Design review of a minibinder against a Cryobacterium hydrolase domain

A phenylalanine on a helix, flanked by a lysine and an arginine, is the most distinctive residue of this site on the target, a dienelactone hydrolase domain-containing protein from Cryobacterium. Loops rich in polar and charged residues make up most of the remaining site.

Target sequence: MEPVPAHFDNSHAINTAGPGGVPLTVSVPAGIARAGVIVLHEVWGLSAPVTALVARLADCGYLTAAPHLYHRIADPVVTDGKFRQARRYHDTLTAEGLTFDIESALAWIRAQGAQKVAVIGFSMGGTLALWAAATLHIDAAVTFYGASLASPRWPGILSGIDATRVLKAPWLGIYAGKDTSTPARDLQQMREILTHTTTQSSVVVYPKVRHGFALDPDLPRHAADETADAFARTSLFLKTHLRET

Starting binder sequence: MTTEELEKELEEIYEEIIEALSDVEESASSGSKNPAFDQDMLLELIDEYESYFDAYIELKKKESSSSSS

The two are predicted to dock like this:
């Protein structure tokens, strides 16, 4: 494992490893980090849009790490939309491996000096961010259009609705209204559950956008205005919940 | 993207949809390891097809308007 160099204050993303040899793509902000952020990638692997987000979060002052969730199977990156190719890799993930990888990123961030840490995830990673907010020791989580709301996708990983019932941290859920994998009925149920939670958590739905609208501006599904609004909400949410006391 | 590039993407997504339908049918009859994923994959492929189709239709409208002058 190679540590981040002491004079590196470039906010570009670089590769390193966390405890147990977990590959991480990281970006270190200039100066003292405001807090830490873990980014969980889509079913495609740690793609260029995710790497760009890691760097952008560091430009916002966050010590940012993205674990390579496919590292045990040669760390593939699949072209966006090739779902059958991605299925092979998705199907190898386990609750134990995912827990290990997220906790490795968390430990790496804390070893660098950032004590408050949020998890942000997209699609597959969004499902895992909600699960992490329910089951791991993190300070906040943000989900972008994570499916599997009514039924779990892996043994040992809660469905989105079940995770919502047991949230341990503030959670912001960002969803697409034209996303048929996150039906309005399930989102409504999550909102109802949240009226009884002690966490500061909410669901935001953009009615005219599709699954995956927020990461890759080169795709027809990208929605620039809704993406800007979602990241503004995310920024405020992180400021609120990752403050030092 | 050009009309030709969009047509190629639509053809590729269509083939993925056909294979995803076969996966959903197998999950219903034999118990797939991840039946929730197979269903989500099909729905997301259909949504993706629609997004490319909308882009294709918009580009064809522009080409028709340009060629008439």
């Amino acid at each position: 494992m190679e540590p981040v160099p002491a004079h590196f204050d470039n906010s570009h993303a670089i590769n390193t490893a966390g405890p147990g040899g977990v590959p991480l793509t990281v970006s270190v902000p200039a100066g003292i980090a405001r807090a830490g952020v873990i980014v969980l990638h889509e079913v495609w692997g740690l793609s260029a849009p995710v790497t760009a987000l890691v760097a952008r979060l560091a430009d916002c002052g966050y010590l940012t790490a993205a674990p390579h969730l496919y590292h045990r199977i040669a760390d593939p990156v699949v072209t966006d939309g090739k779902f059958r190719q991605a299925r092979r890799y998705h199907d190898t993930l386990t609750a134990e491996g995912l827990t290990f990888d997220i906790e490795s990123a968390l430990a790496w961030i804390r070893a660098q000096g950032a004590q408050k840490v949020a998890v942000i995830g997209f699609s597959m990673g969004g499902t895992l961010a909600l699960w992490a907010a329910a089951t791991l020791h993190i300070d906040a989580a943000v989900t972008f259009y994570g499916a599997s709301l009514a039924s779990p996708r892996w043994p040992g990983i809660l469905s989105g609705i079940d995770a919502t019932r047991v949230l341990k941290a503030p959670w912001l859920g960002i969803y697409a209204g034209k996303d048929t994998s996150t039906p309005a009925r399930d989102l409504q149920q999550m909102r109802e559950i949240l009226t009884h939670t002690t966490t500061q958590s909410s669901v935001v739905v953009y009615p005219k956008v599709r699954h995956g609208f927020a990461l890759d501006p080169d795709l027809p599904r990208h929605a620039a205005d809704e993406t800007a609004d979602a990241f503004a909400r995310t920024s405020l949410f992180l400021k609120t919940h990752l403050r030092e006391t | 993207m050009t009309t030709e590039e969009l047509e190629k993407e639509l053809e590729e997504i269509y083939e993925e949809i056909i294979e995803a339908l076969s996966d959903v049918e197998e999950s219903a009859s034999s118990g797939s390891k991840n039946p929730a994923f197979d269903q989500d994959m099909l729905l997301e492929l259909i949504d993706e097809y629609e997004s490319y189709f909308d882009a294709y239709i918009e580009l064809k409208k522009k080409e028709s308007s340009s060629s008439s002058s």

The binder has 69 residues and two helices. Its first helix meets target K82 and R84, while its second runs past target R87, F83, S181 and H211 toward P220. Residues numbered 80 and above belong to the target, and lower numbers are the binder's unless stated otherwise. Each trial modifies the template, the best design so far. All structures and outcomes here are computed predictions, untested by experiment.

Trial 1. F37Q, D38Y and E44L alter the second helix. F37 lies against target V43, R87, H90 and R153, D38 pairs with R87, and E44 touches F83 and H211 and hydrogen bonds to S181. The set is predicted to weaken binding and is dropped. The binder cannot be placed reliably, so the loss of aromatic packing and a salt bridge is only a plausible cause.

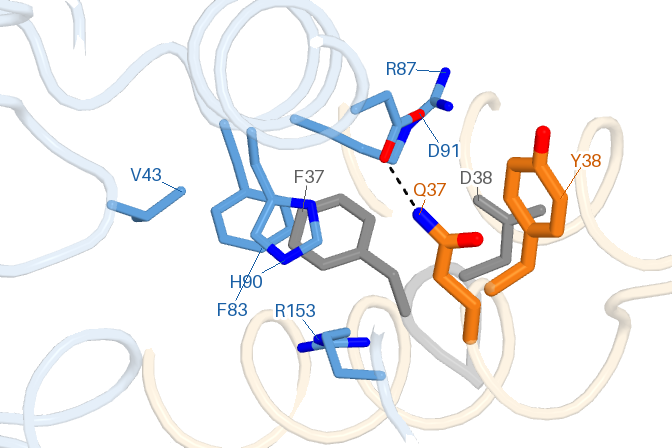
F37Q and D38Y near target R87, H90 and R153, with old side chains in gray, new ones in orange and target residues in blue. Throughout, dashed lines are the polar contacts of just the one model drawn; the discussion ignores those that don't recur across predictions.

Trial 2. L43K and D47E replace a leucine resting on T180 and an aspartate hydrogen bonded to it. Predicted binding is essentially unchanged, and the template stays. Both new residues keep those contacts, and E47 still sits near the like charge of D179, which may be why so little changes.

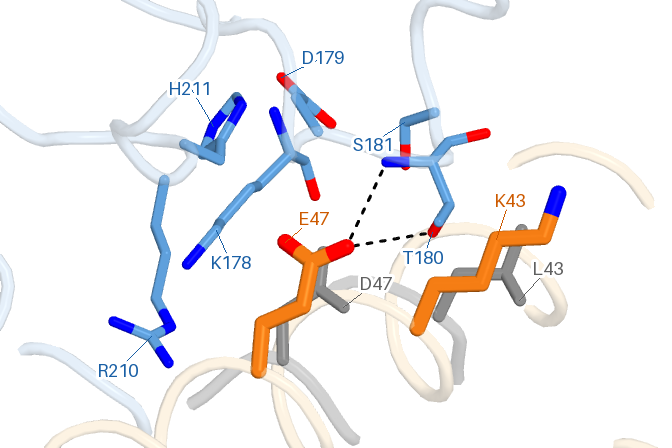
D47E and L43K beside target D179, T180 and S181.

Trial 3. E5Q, E19W and D54E span both helices. E5 has no lasting target contact, E19 pairs with R84, and D54 with R210. The effect on predicted binding is negligible, so none is kept. W19 lies against R84 and E54 preserves its salt bridge. E16 gains a hydrogen bond to the R84 backbone, perhaps offsetting that arginine's lost bridges to E19 and D23.

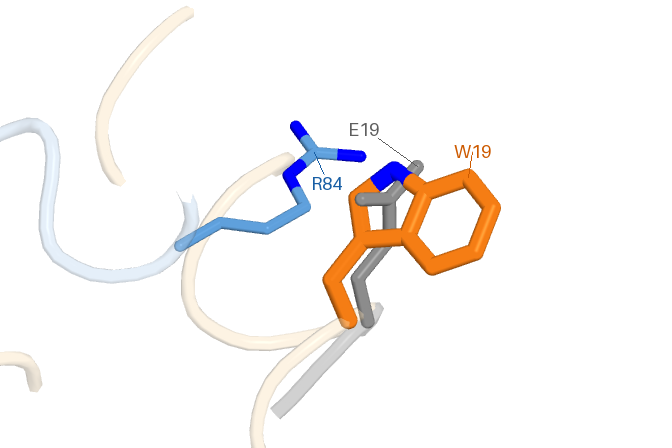
E19W beside target R84.

Trial 4. D23W removes a salt bridge partner of R84, and F37E replaces the ring lying against target V43, R87, H90 and R153. Binding is predicted to weaken, and both are discarded. No dependable pose emerges. Removal of F37 is shared with trial 1, suggesting that its ring matters, although neither trial isolates it.

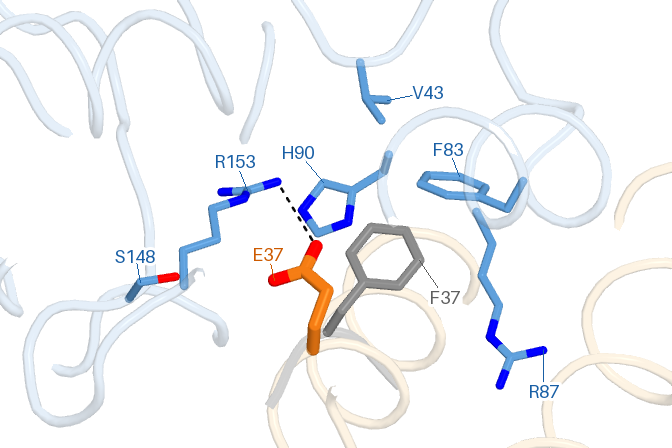
F37E among target V43, R87, H90 and R153.

Trial 5. E9F changes a residue with no steady target contact. E44Q neutralizes one that touches F83, S181 and H211 close to the acidic D179. The pair is predicted to strengthen binding greatly and enters the template. Q44 hydrogen bonds to both S181 and H211, while F9 stays off the interface. The amide probably helps by keeping polar contacts without repelling D179, though F9 could contribute indirectly.

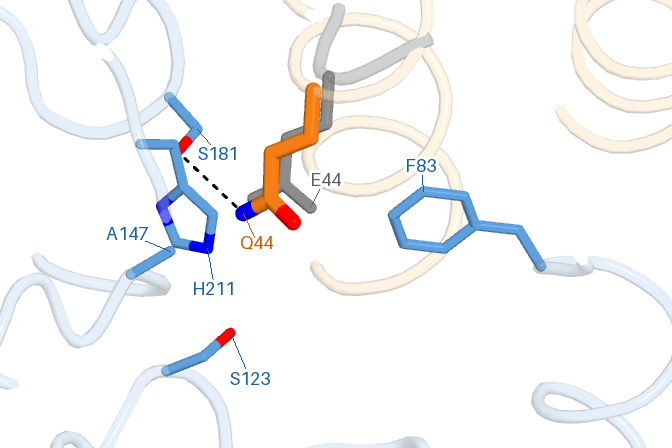
E44Q with target F83, S181 and H211.

Trial 6. E48Y replaces a glutamate that pairs with R221 near the like charge of D80, and Y52R replaces a ring resting on P220. Together they are predicted to weaken binding sharply and are set aside. Y48 reaches G81 and F83, but R52 finds no stable partner, and the E12 bridge to K82 disappears. Giving up the fit of an aromatic ring against proline may be part of the cost.

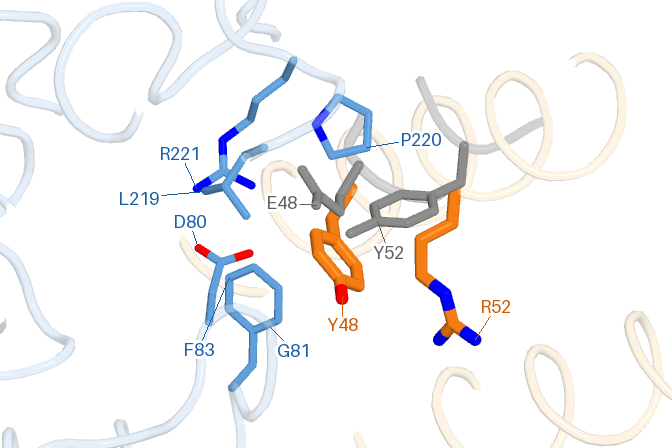
E48Y and Y52R near target G81, F83, P220 and R221.

Trial 7. D23K, A36P and L43H come together. D23 pairs with R84 and R87, A36 touches S151, and L43 lies on T180 and S181. Predicted binding holds about level, leaving the template as it is. P36 extends to P152 and R153, and H43 hydrogen bonds to T180. K23 touches F83 but brings a positive charge beside R87, which may cancel the added packing.

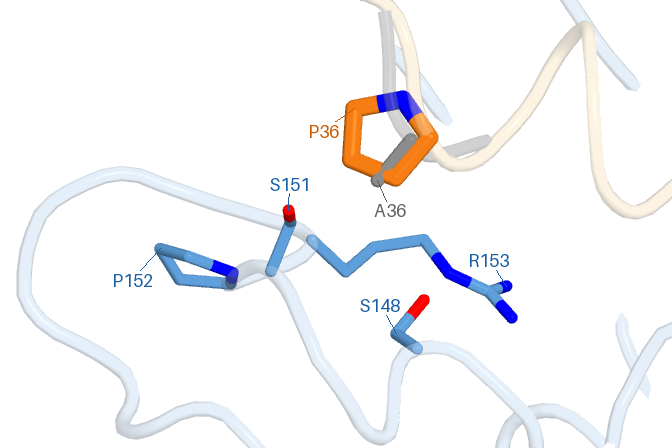
A36P beside target S151, P152 and R153.

Trial 8. The substitutions are E16K, E19Q and Y52H. E16 touches K82 and hydrogen bonds to the backbone of F83 and R84, E19 pairs with R84, and Y52 rests on P220. This combination is predicted to weaken binding and is not kept. The binder docks differently, with Q19 at T180 and neither K16 nor H52 engaged. The two acids may have helped orient the first helix along this basic patch.

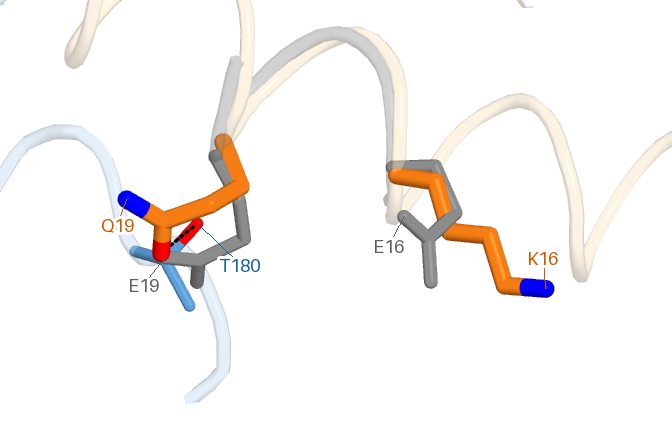
E19Q and E16K with target T180, the old binder overlaid on the new pose.

Trial 9. Q44W replaces the amide bonded to S181 and H211, and E48M the acid between D80 and R221. These are predicted to strengthen binding, and both carry forward. Binder W44 contacts F83, A147, S181 and H211 while still hydrogen bonding to S181, and M48 lies along D80, G81 and F83. Fuller packing and relief of the repulsion from D80 likely outweigh the lost salt bridge.

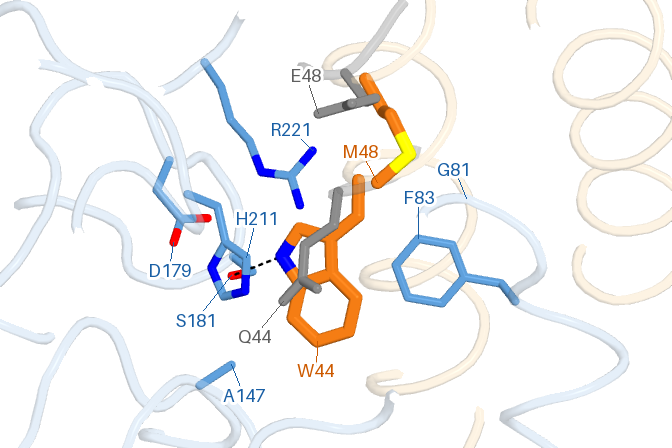
Q44W and E48M among target G81, F83, A147, S181 and H211.

Trial 10. D40I, M41L and S51D run along the second helix, where D40 touches S181, M41 lies on F83 and R87, and S51 meets R210. A large weakening of binding is predicted, so the template stands. I40 adds packing on A147 and S148, L41 keeps the same partners, and D51 pairs with R210. These contacts explain the result poorly, though binder W44 leaves A147 and D47 now sits near the like charge of D179.

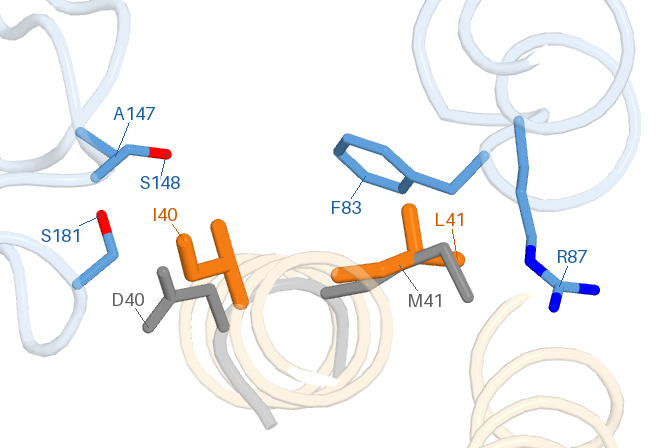
D40I and M41L near target F83, R87, A147, S148 and S181.

Trial 11. F37K, E50H and S51W replace the ring on R87, H90 and R153, an acid paired with R210, and a serine touching R210. They are predicted to weaken binding severely and are dropped. The pose shifts: K37 only grazes D91, H50 disengages, W51 meets H211, and D38 loses its bridge to R87. Lysine probably suits the space between two arginines poorly, but the bulk of W51 could also displace the helix.

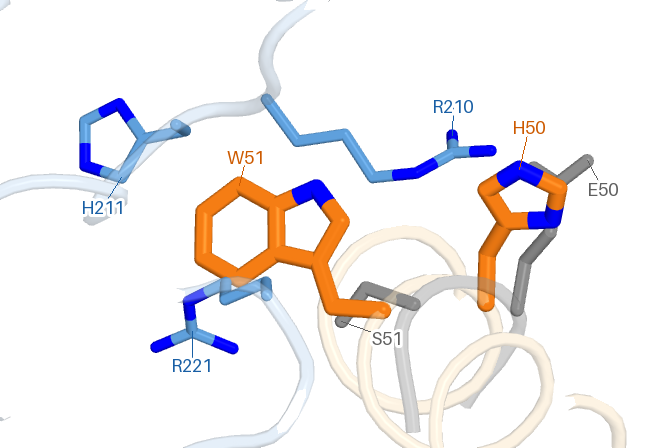
S51W and E50H near target R210, H211 and R221, the old binder overlaid on the new pose.

Trial 12. The binder takes E16Q, N34Q and W44Y. E16 contacts K82 and R84, N34 hydrogen bonds to the backbone of P152 and R153, and binder W44 sits among F83, A147, S181 and H211. Binding is predicted to weaken greatly, and none is retained. Y44 trades A147 and S181 for contact with target W44 and hydrogen bonds to D80 and R221. Both glutamines lose their predecessors' bonds to the target backbone, so any of the three could be responsible.

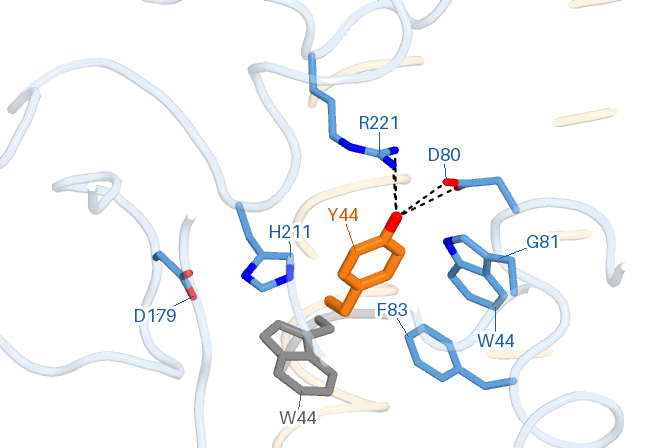
Binder W44Y among target W44, D80, F83, H211 and R221.

Trial 13. D40E lengthens an acid touching S181, L45A trims a side chain on F83, and E50K reverses a charge paired with R210. The trio is predicted to strengthen binding and joins the template. E40 hydrogen bonds to the backbone and side chain of S148, A45 still meets F83, and K50 hardly reaches R210. The extra reach of E40 is a plausible source of the gain, and the E50 bridge appears dispensable.

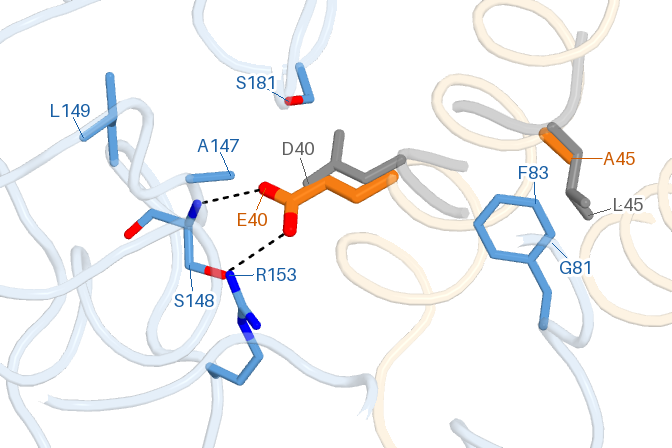
D40E and L45A with target F83, S148 and S181.

Trial 14. A45R enlarges the alanine against F83, and D47E extends an aspartate now paired with R210. The prediction is for much weaker binding, and the template is unchanged. R45 still contacts F83, but E47 only brushes K178, T180 and R210, and binder W44 moves from A147 and S181 toward target V43 and W44. Since D47E was tolerated in trial 2, crowding by arginine is the likelier cause, although that template differed.

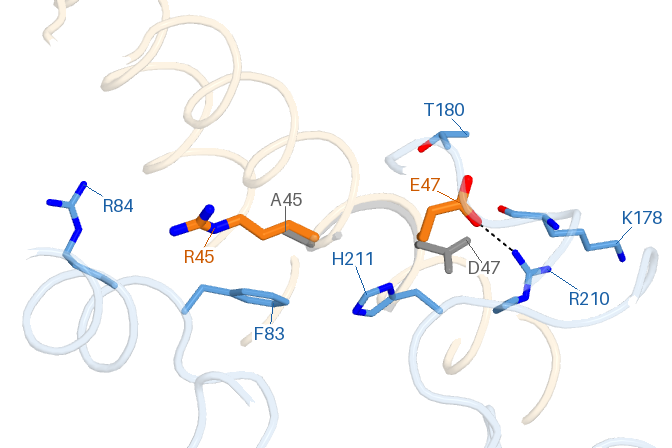
D47E and A45R near target F83, K178, T180 and R210.

Trial 15. E12R, E16K and L43Y are combined. E12 grazes K82, E16 hydrogen bonds to the backbone of F83 and R84, and L43 rests on T180 and S181. The set is predicted to weaken binding substantially and is discarded. R12 has no steady partner, K16 touches F83 and bonds to the G81 backbone instead, and Y43 keeps the leucine's contacts. Lysine cannot accept hydrogen bonds as glutamate does, and added positive charge near K82 and R84 is probably unfavorable.

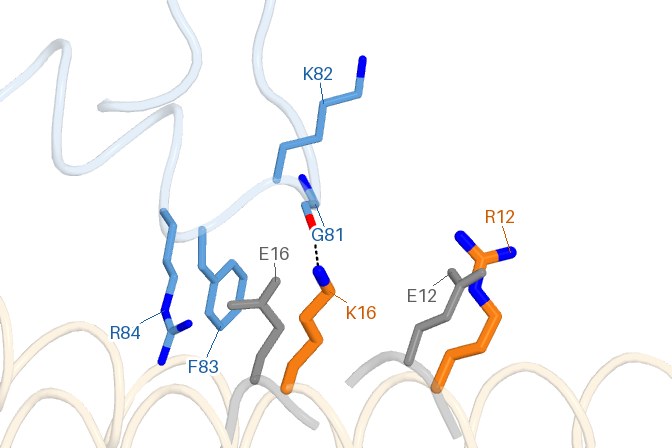
E16K and E12R beside target G81, K82, F83 and R84.

Trial 16. E19W, D23E and S51G replace an acid paired with R84, another in faint contact with R87, and a serine touching R221. Binding is predicted to strengthen, and all three are adopted. W19 spreads over F83, R84 and R87, while E23 and G51 make little or no contact. The broad ring is the likely contributor. In trial 3 it reached only R84 with no net gain, so its value seems to depend on the surrounding sequence.

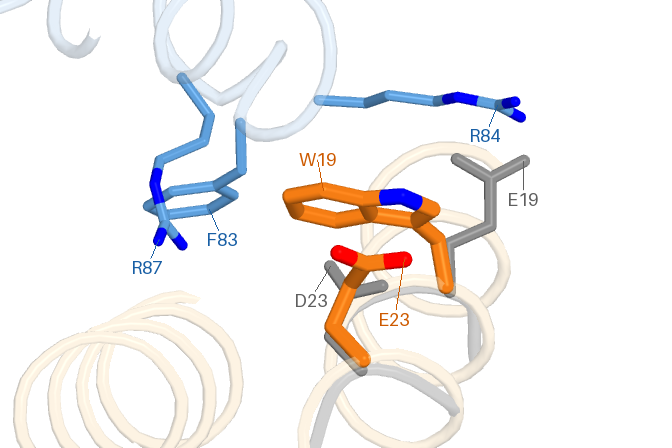
E19W and D23E with target F83, R84 and R87.

Trial 17. M1K changes the terminal residue resting on P220, and W19F shrinks the ring on F83, R84 and R87. This pair is predicted to weaken binding and is left out. K1 comes away from the target and F19 retains only R84. Reduced packing at either position could account for the result.

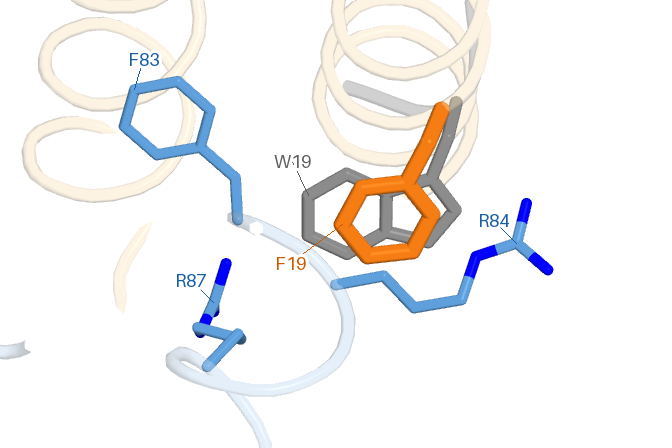
W19F with target F83, R84 and R87.

Trial 18. E40H, L43R and A45G alter the second helix. E40 bonds to S148 and pairs with R153, L43 skims T180, and A45 touches F83. Predicted binding weakens, so the template stays. H40 turns to A147 and S181, R43 lies on T180, and G45 scarcely meets F83. Losing the glutamate's polar contacts may matter, as may placing a flexible glycine in mid-helix.

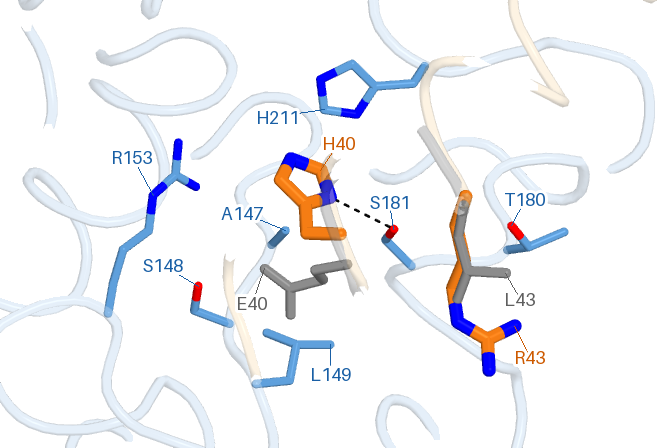
E40H and L43R near target A147, S148, R153, T180 and S181.

The best design is the template from trial 16, which differs from the start by E9F, E19W, D23E, D40E, E44W, L45A, E48M, E50K and S51G. It is predicted to bind far more strongly than the starting binder, and its interface is modelled with confidence.

Final binder sequence: MTTEELEKFLEEIYEEIIWALSEVEESASSGSKNPAFDQEMLLWAIDMYKGYFDAYIELKKKESSSSSS

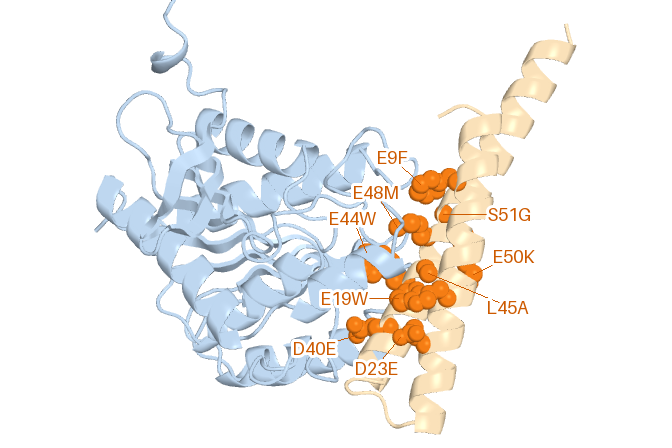
The final complex, with the target in pale blue, the binder in pale orange and side chains that differ from the start as orange spheres.

The predictions favor a binder that surrounds target F83 with nonpolar side chains: tryptophans at 19 and 44, methionines at 41 and 48, and alanine at 45. Aromatic rings extend the interface on either side, F37 against R87, H90 and R153, and Y52 against P220. The favored polar contacts are E16 to the backbone of F83 and R84, N34 to that of P152 and R153, E40 to S148 and R153, D47 to T180, and salt bridges from D38 to R87 and D54 to R210.

The predictions disfavor replacing F37 or Y52 with polar residues, lysine at 16, an acid or tyrosine at 44, and arginine or glycine at 45. They also suggest that not every target arginine needs an acid, since the bridges from positions 19, 48 and 50 are all given up in designs predicted to bind more strongly. Every trial combines substitutions, so each of these single-position preferences remains an inference.